# Substitutions in a minibinder against a Cohnella DUF2508 protein

The surface our binder covered lay across two helices and their connecting loop, where exposed hydrophobic side chains sat among acidic ones, with the end of the chain nearby. It belonged to our target, a DUF2508 family protein from Cohnella.

Target sequence: MLGRTSKRKRSSADEARAQLREEIRQARKEREVAQCLFENAMEFERIDHAIYTLEAAEKRLDILLREAKQVWGDSGEDGYSMQRVSL

Starting minibinder, 92 residues: SKKEEKIISLLEKIVEALKRDFKEASPSIRKKIEIIEKVVEEYKESDDEDIEEPLESAARIIIRFVKFVTKDSDEYPELRKLIKELEKVLDQ

Structure prediction before any mutation:
């Protein structure tokens, strides 16, 4: 009923920021995996798939980083970079 | 067909420009350009009828590759011109 406790010191905003931080971490990992897929693509249709996958991963990361800018601004408080990773 | 011949001619020019402009690129990029070259040569040497659909599909993949490796940079004006010409042919 009143299971909320101040000892957890977690608000809805804190959970939203933690979720966003985790999503960004996962999006960066997915982009790294997609980059490896592209580097290892040695057949024509695999090249196409790898480009598509990498572009999708980059777009998702872009979306999340813009959302993070709205939440934390440009400070980098969570240790993430607002700079894009180049190929 | 004349459309197919024009697509293949443009793809050959794109391969030549890719080989020239990415001569100093990573081995991975250069290998992918070689794969693309082989695909274009296979279409050029084909005497099959009705290759329009698979040829157009391959051409669109190659356009995506060119756009990806050039990153819309102004450093590649010949490739930019060639893919615009190819896109125009594909829309006919």
């Amino acid at each position: 009923m009143l299971g909320r406790t101040s000892k957890r010191k977690r608000s809805s905003a804190d959970e939203a920021r933690a979720q966003l931080r985790e999503e960004i971490r996962q999006a960066r990992k997915e982009r790294e995996v997609a980059q490896c897929l592209f580097e290892n693509a040695m057949e024509f249709e695999r090249i196409d798939h790898a480009i598509y996958t990498l572009e999708a991963a980059e777009k998702r990361l872009d979306i999340l980083l813009r959302e993070a800018k709205q939440v934390w601004g440009d400070s980098g408080e969570d240790g993430y970079s607002m700079q894009r990773v180049s190929l | 067909s004349k459309k197919e011949e024009k697509i293949i001619s443009l793809l050959e020019k794109i391969v030549e420009a890719l080989k020239r402009d990415f001569k100093e690129a990573s081995p991975s990029i250069r290998k992918k350009i070689e794969i693309i070259e082989k695909v274009v040569e296979e279409y050029k040497e084909s005497d099959d009828e009705d290759i329009e659909e698979p040829l157009e599909s391959a051409a669109r993949i190659i356009i995506r590759f060119v756009k990806f490796v050039t990153k819309d940079s102004d450093e590649y004006p010949e490739l930019r011109k060639l893919i615009k010409e190819l896109e125009k042919v594909l829309d006919q």

Every structure here was predicted, and every binding outcome was computed from those structures rather than measured.

The binder met the target with its second and third helices. A script chose the substitutions, making each design from the best so far, which we will call the current lead.

## Arginine in place of Ser28, tyrosine in place of Phe68

Ser28, on the binder's second helix, hydrogen-bonded to the backbone of target Glu39. Phe68, on the third, lay against target Phe38, Ile51, Leu54, Glu55 and Leu87. With both replaced, predicted affinity was essentially unchanged, and the starting design remained the lead. The arginine rested on target Glu39 and Met42, while the tyrosine kept Phe38 and Leu54 and hydrogen-bonded to target Gln35. Gains and losses may have cancelled.

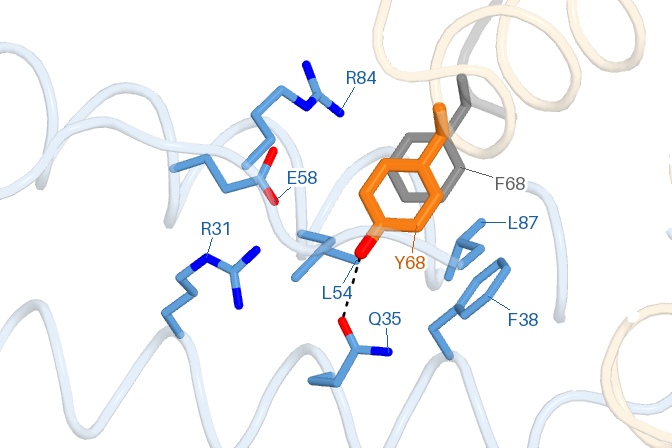
Tyrosine (orange) in place of Phe68 (gray), with target residues including Gln35, Phe38 and Leu54 in blue. Each close-up shows one of several predicted models, with close polar atoms joined by dashes; the discussion ignores those that don't recur across predictions.

## Methionine in place of Ile35, tyrosine in place of Phe68

The same tyrosine came paired with a substitution at second-helix Ile35, which touched target Met42, Phe44 and Ile47. Predicted binding was weaker. Methionine reached target Glu43 but lost Phe44, and the tyrosine hydrogen-bonded to target Glu58 but lost Phe38. Either missing aromatic contact could have been responsible.

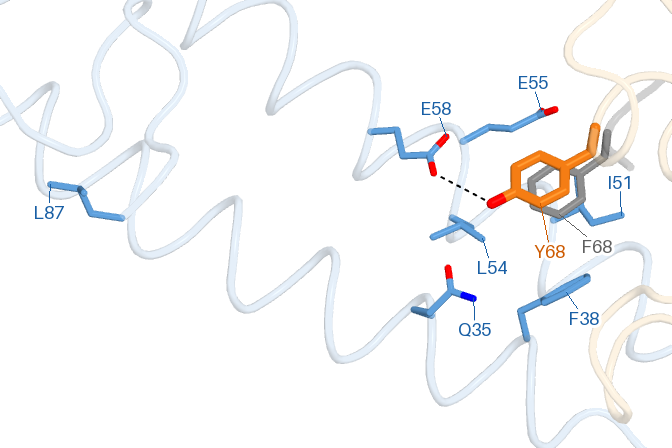
Tyrosine in place of Phe68, with target Phe38, Ile51, Leu54 and Glu58.

## Glutamine in place of Ile35

Here Ile35 alone was exchanged, putting a polar amide among its three hydrophobic partners. The design had lower predicted affinity. Glutamine retained only target Phe44, suggesting that this spot preferred a nonpolar side chain.

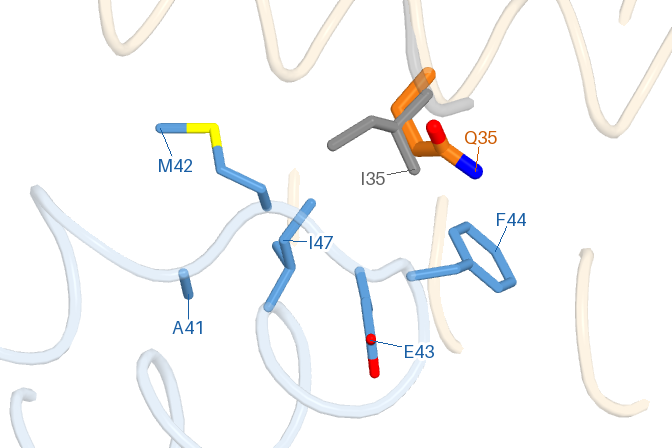
Glutamine in place of Ile35, with target Met42, Phe44 and Ile47.

## Valine in place of Ile36, tyrosine in place of Arg64

Binder Ile36 touched target Phe44, while third-helix Arg64 formed salt bridges with target Asp48 and Glu55 and leaned on Tyr52. Predicted binding weakened. Valine still reached Phe44, and tyrosine hydrogen-bonded to Glu55, but the salt bridges were gone and binder Ile35 lost target Ile47. The missing charge was a plausible cause, though it was not tested alone.

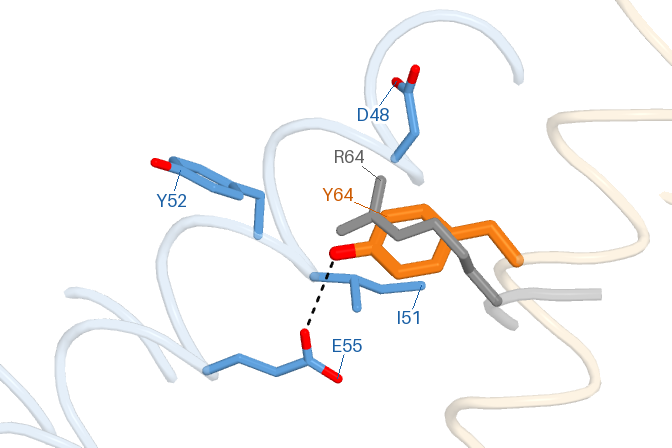
Tyrosine in place of Arg64, with target Asp48, Ile51, Tyr52 and Glu55.

## Methionine in place of Phe68

A flexible chain replaced the binder ring that spanned five target residues. Predicted affinity came out lower. Methionine held target Phe38, Ile51 and Leu54 but not Glu55 or Leu87, so the breadth of the ring probably mattered along with its hydrophobicity.

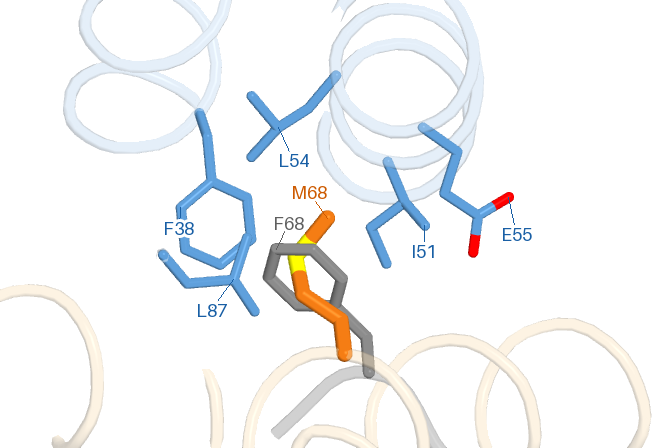
Methionine in place of Phe68, with target Phe38, Ile51 and Leu54.

## Arginine in place of Lys32, tyrosine in place of Phe65

Lys32, on the binder's second helix, hydrogen-bonded to the backbone of target Phe38, Glu39 and Ala41, and binder Phe65 touched target Ile51. Predicted binding was far weaker. The binder could not be placed reliably on the target, leaving no contacts to interpret and no way to divide the blame.

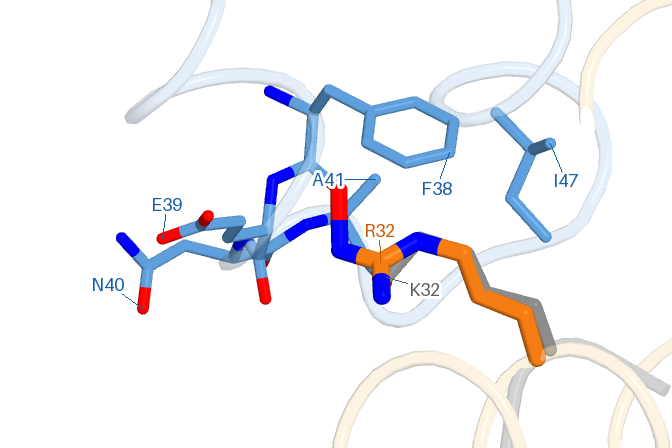
Arginine in place of Lys32, with target Phe38, Glu39 and Ala41.

## Threonine in place of Ile62, asparagine in place of Arg64

On the third helix, Ile62 touched target Phe44, and Arg64 paired with two target acids. Replacing both lowered predicted affinity. Threonine only grazed Phe44, and asparagine offered a hydrogen bond to target Asp48 instead of salt bridges. Either loss might have contributed.

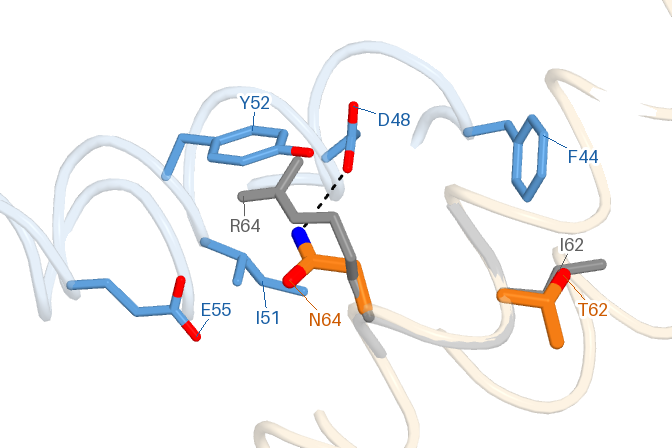
Asparagine in place of Arg64 and threonine in place of Ile62, with target Phe44, Asp48 and Glu55.

## Threonine in place of Val39, histidine in place of Lys71

Binder Val39 rested on target Phe44, and Lys71, in the loop after the third helix, just brushed target Leu87. Predicted binding held about level, so the starting design was still the current lead. Threonine, similar in shape to valine, kept Phe44. Histidine found no lasting partner, but there had probably been little to lose.

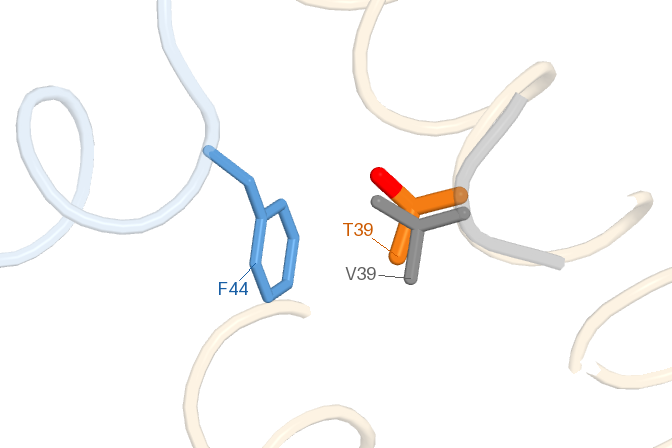
Threonine in place of Val39, with target Phe44.

## Arginine in place of Lys71

The same loop lysine, with its glancing contact on target Leu87, was now replaced alone. Predicted affinity was higher, and this design became the current lead. Arginine formed a salt bridge with target Glu58, hydrogen-bonded to the backbone of Val85 and lay against Arg84 despite their like charges. Binder Ile29 also gained target Leu87, and binder Phe68 gained Val85. The broad guanidinium group plausibly let one residue engage both the target's helix and its tail.

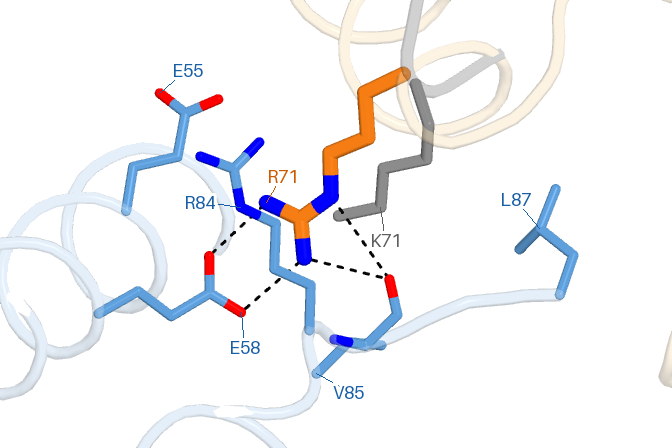
Arginine in place of Lys71, with target Glu58, Arg84 and Val85.

## Aspartate in place of Arg71

Binder Arg71 sat near both the negative Glu58 and the positive Arg84 of the target, and this substitution reversed its charge. The result was weaker predicted binding. Aspartate formed a salt bridge with Arg84, which apparently did not repay the loss of Glu58 and the backbone hydrogen bond.

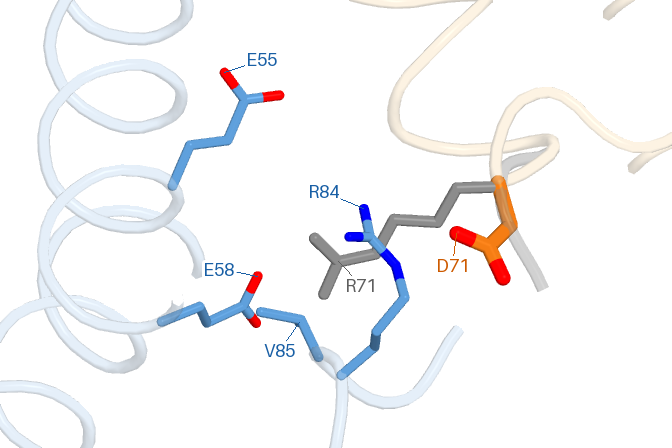
Aspartate in place of Arg71, with target Glu58, Arg84 and Val85.

## Methionine in place of Lys32

Besides bonding to the target's backbone, Lys32 lay along target Phe38, Ala41 and Ile47. With methionine there, predicted affinity was far lower. Packing against Phe38 and Ile47 survived, but the hydrogen bonds vanished, and binder Phe68 and Arg71 lost contacts with the target's tail. Lysine's ammonium group probably anchored the binder on the carbonyls at the end of a target helix.

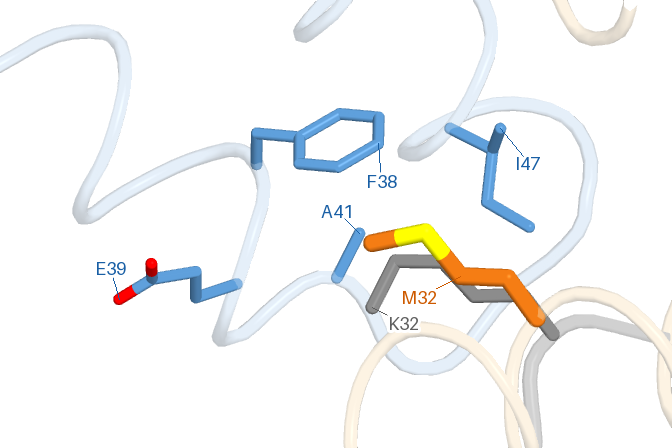
Methionine in place of Lys32, with target Phe38, Glu39, Ala41 and Ile47.

## Histidine in place of Phe68

In the current lead, Phe68 covered target Phe38, Ile51, Leu54, Glu55 and Val85. The smaller, polar ring gave weaker predicted binding. It kept the first three and hydrogen-bonded to Glu55, but lost Val85, and binder Arg71 no longer rested on target Arg84. Again, a broad nonpolar ring seemed the better match.

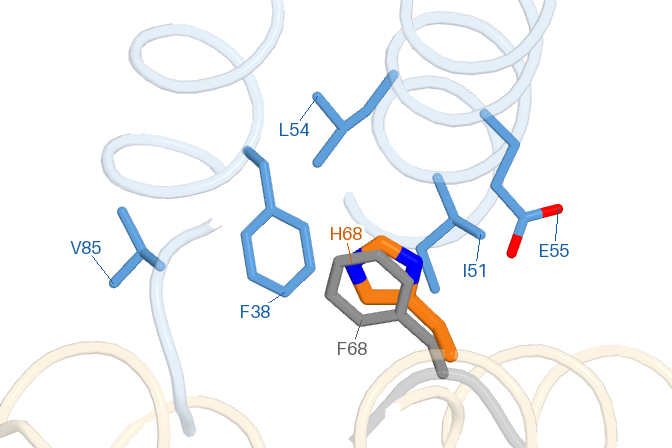
Histidine in place of Phe68, with target Phe38, Ile51, Leu54 and Glu55.

## Tyrosine in place of Ile29

Ile29, on the second helix, touched target Phe38 and Leu87. Predicted affinity fell. Tyrosine kept only Phe38, and binder Phe68 and Arg71 lost packing against target Val85 and Arg84, respectively. The larger side chain may have disturbed the tail.

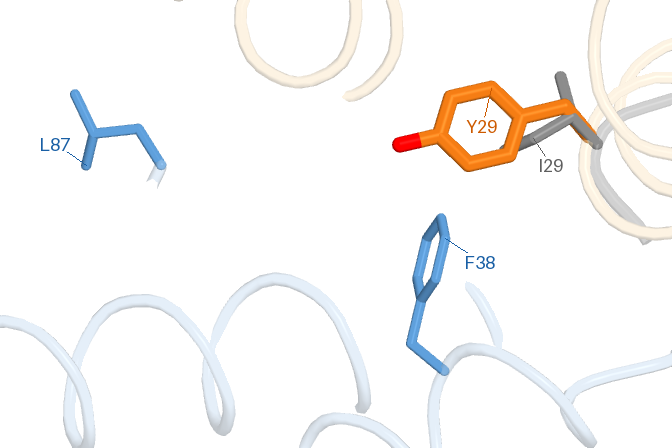
Tyrosine in place of Ile29, with target Phe38 and Leu87.

## Leucine in place of Val39, glutamate in place of Arg64

Binder Val39 touched target Phe44, while Arg64 now paired with target Asp48 and lay against Ile51 and Tyr52. This design was predicted to bind far more weakly. Leucine kept Phe44, but glutamate hardly reached Ile51 and the binder shifted on the target. Repulsion from the target's acids was a likely cause, although leucine's bulk may have contributed.

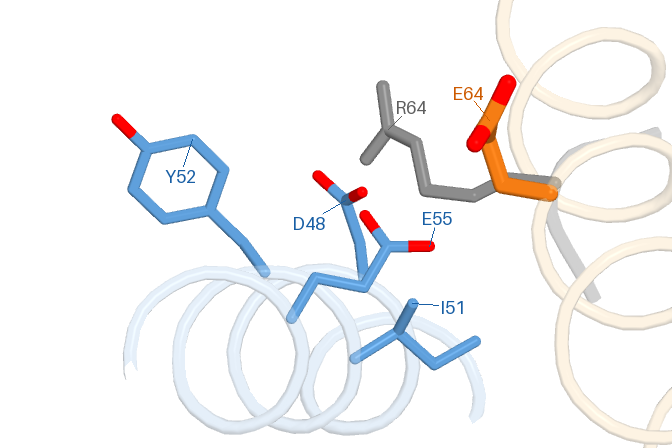
Glutamate in place of Arg64, with target Asp48, Ile51, Tyr52 and Glu55.

## Tyrosines in place of Arg64 and Arg71

These binder arginines formed salt bridges with target Asp48 and Glu58, respectively. Predicted affinity dropped sharply. Tyr64 lay against target Ile51 and Tyr52 and hydrogen-bonded to Glu55, while Tyr71 made no persistent contact. Aromatic packing apparently could not replace the charge pairing.

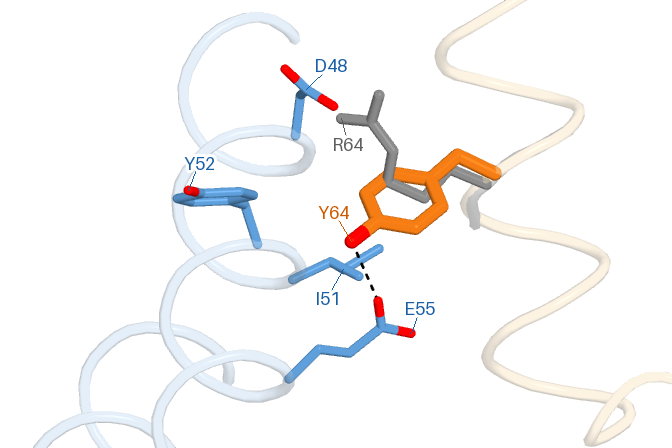
Tyrosine in place of Arg64, with target Asp48, Ile51, Tyr52 and Glu55.

## Glutamate in place of Ile62, leucine in place of Arg71

Binder Ile62 touched target Phe44, and Arg71 linked target Glu58 with the tail. Together the substitutions weakened predicted binding. Glutamate had no stable partner, and leucine touched only target Leu87. Losing arginine's polar contacts probably mattered, as with aspartate, but glutamate's share remained unknown.

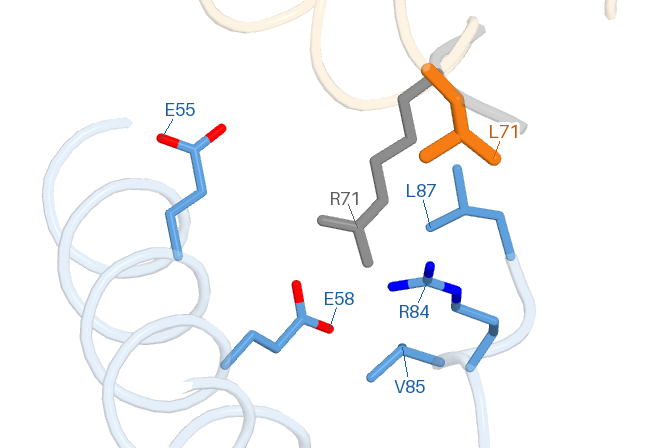
Leucine in place of Arg71, with target Glu58, Arg84, Val85 and Leu87.

## Valine in place of Ile35, lysine in place of Ile61

Binder Ile35 sat against target Met42, Phe44 and Ile47, and third-helix Ile61 against target Phe44 and Asp48. Predicted binding was stronger, and both substitutions joined Arg71 in the current lead. Valine kept Phe44 and Ile47, trading Met42 for target Glu43. Lysine preserved the old packing and added a salt bridge with target Glu45. Elsewhere, binder Phe65 gained target Ile47, and Phe68 lost target Val85. The salt bridge offered a reasonable explanation, but neither substitution was tested alone.

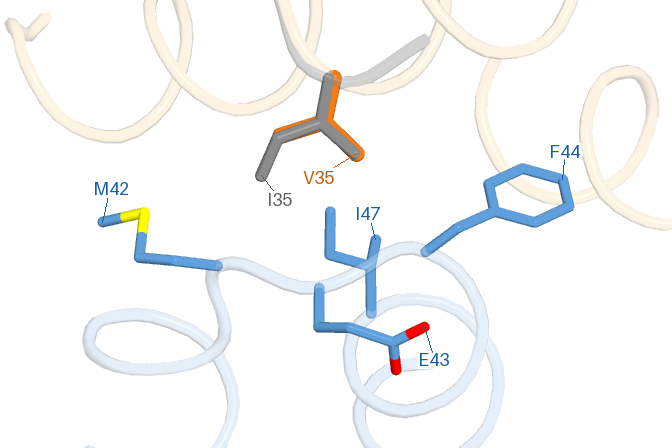
Valine in place of Ile35, with target Met42, Glu43, Phe44 and Ile47.

## Phenylalanine in place of Arg60

Arg60, on the binder's third helix, had no consistent contact with the target. Predicted affinity stayed about the same, and the substitution was not kept. Phenylalanine found no partner either, presumably because the position lay outside the interface.

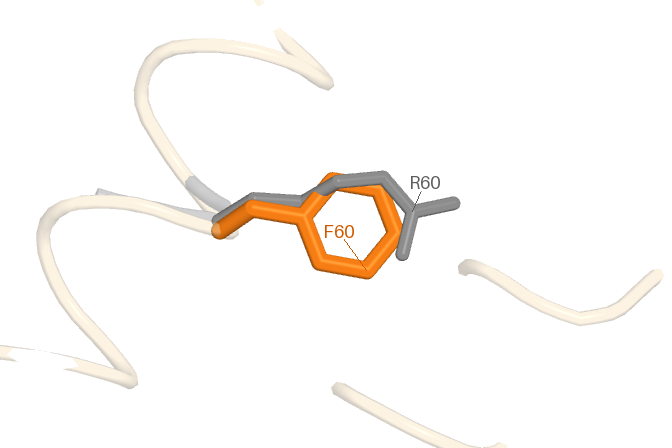
Phenylalanine in place of Arg60, with no target residue near enough to draw.

## Threonine in place of Ile62

Binder Ile62, still against target Phe44, was this time replaced alone. There was little change in predicted binding, and the current lead stood. Threonine scarcely met Phe44, while binder Ser28 gained a hydrogen bond to target Glu39. This suggested that losing Arg64 had been the costly part of the earlier pair with asparagine, although the lead had changed since.

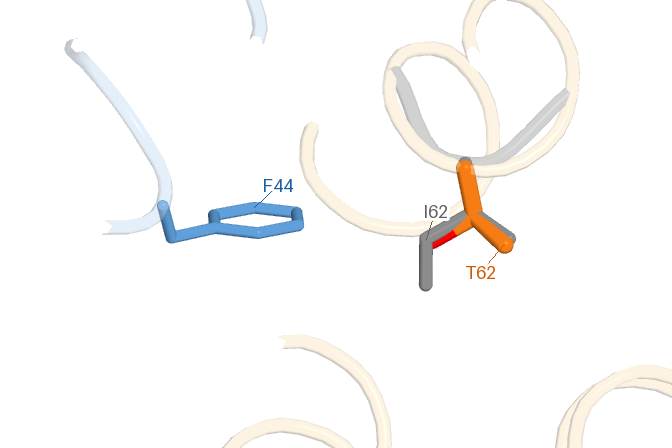
Threonine in place of Ile62, with target Phe44.

## The final design and what the target wanted

The best design overall carried valine in place of Ile35, lysine in place of Ile61 and arginine in place of Lys71. Its predicted affinity was higher than that of the start, and its interface was modelled with confidence.

Final sequence: SKKEEKIISLLEKIVEALKRDFKEASPSIRKKIEVIEKVVEEYKESDDEDIEEPLESAARKIIRFVKFVTRDSDEYPELRKLIKELEKVLDQ

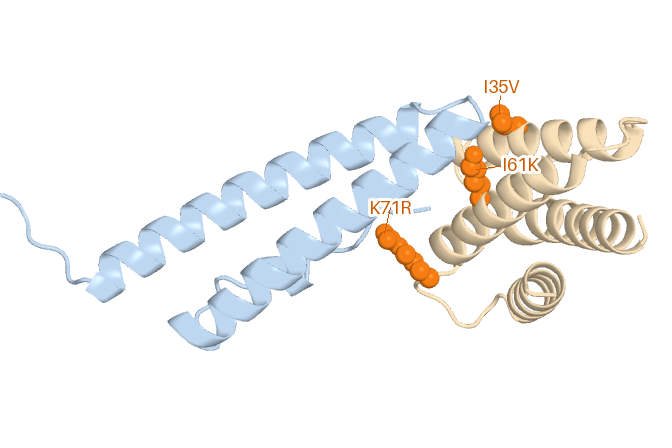
The final complex, with the target pale blue, the binder pale orange and the substituted side chains as orange spheres.

The predictions favored a hydrophobic center. Binder positions 35, 36, 39, 58, 61 and 62 surrounded target Phe44, with a branched nonpolar residue preferred at 35 and threonine tolerated at 39 and 62. Beside them, binder Ile29 and Phe68 covered target Phe38, and Phe65 and Phe68 covered target Ile51.

Around that center, they favored positive side chains on the binder: Lys32 for the target's backbone, Arg64 for target Asp48, Arg71 for target Glu58 and, in company with Val35, Lys61 for target Glu45. The changes to avoid, by these predictions, were glutamine at 35, tyrosine at 29, methionine or histidine at 68 and, above all, giving up Lys32 or the positive charge at 64, one of which occurred in every design with far weaker predicted binding.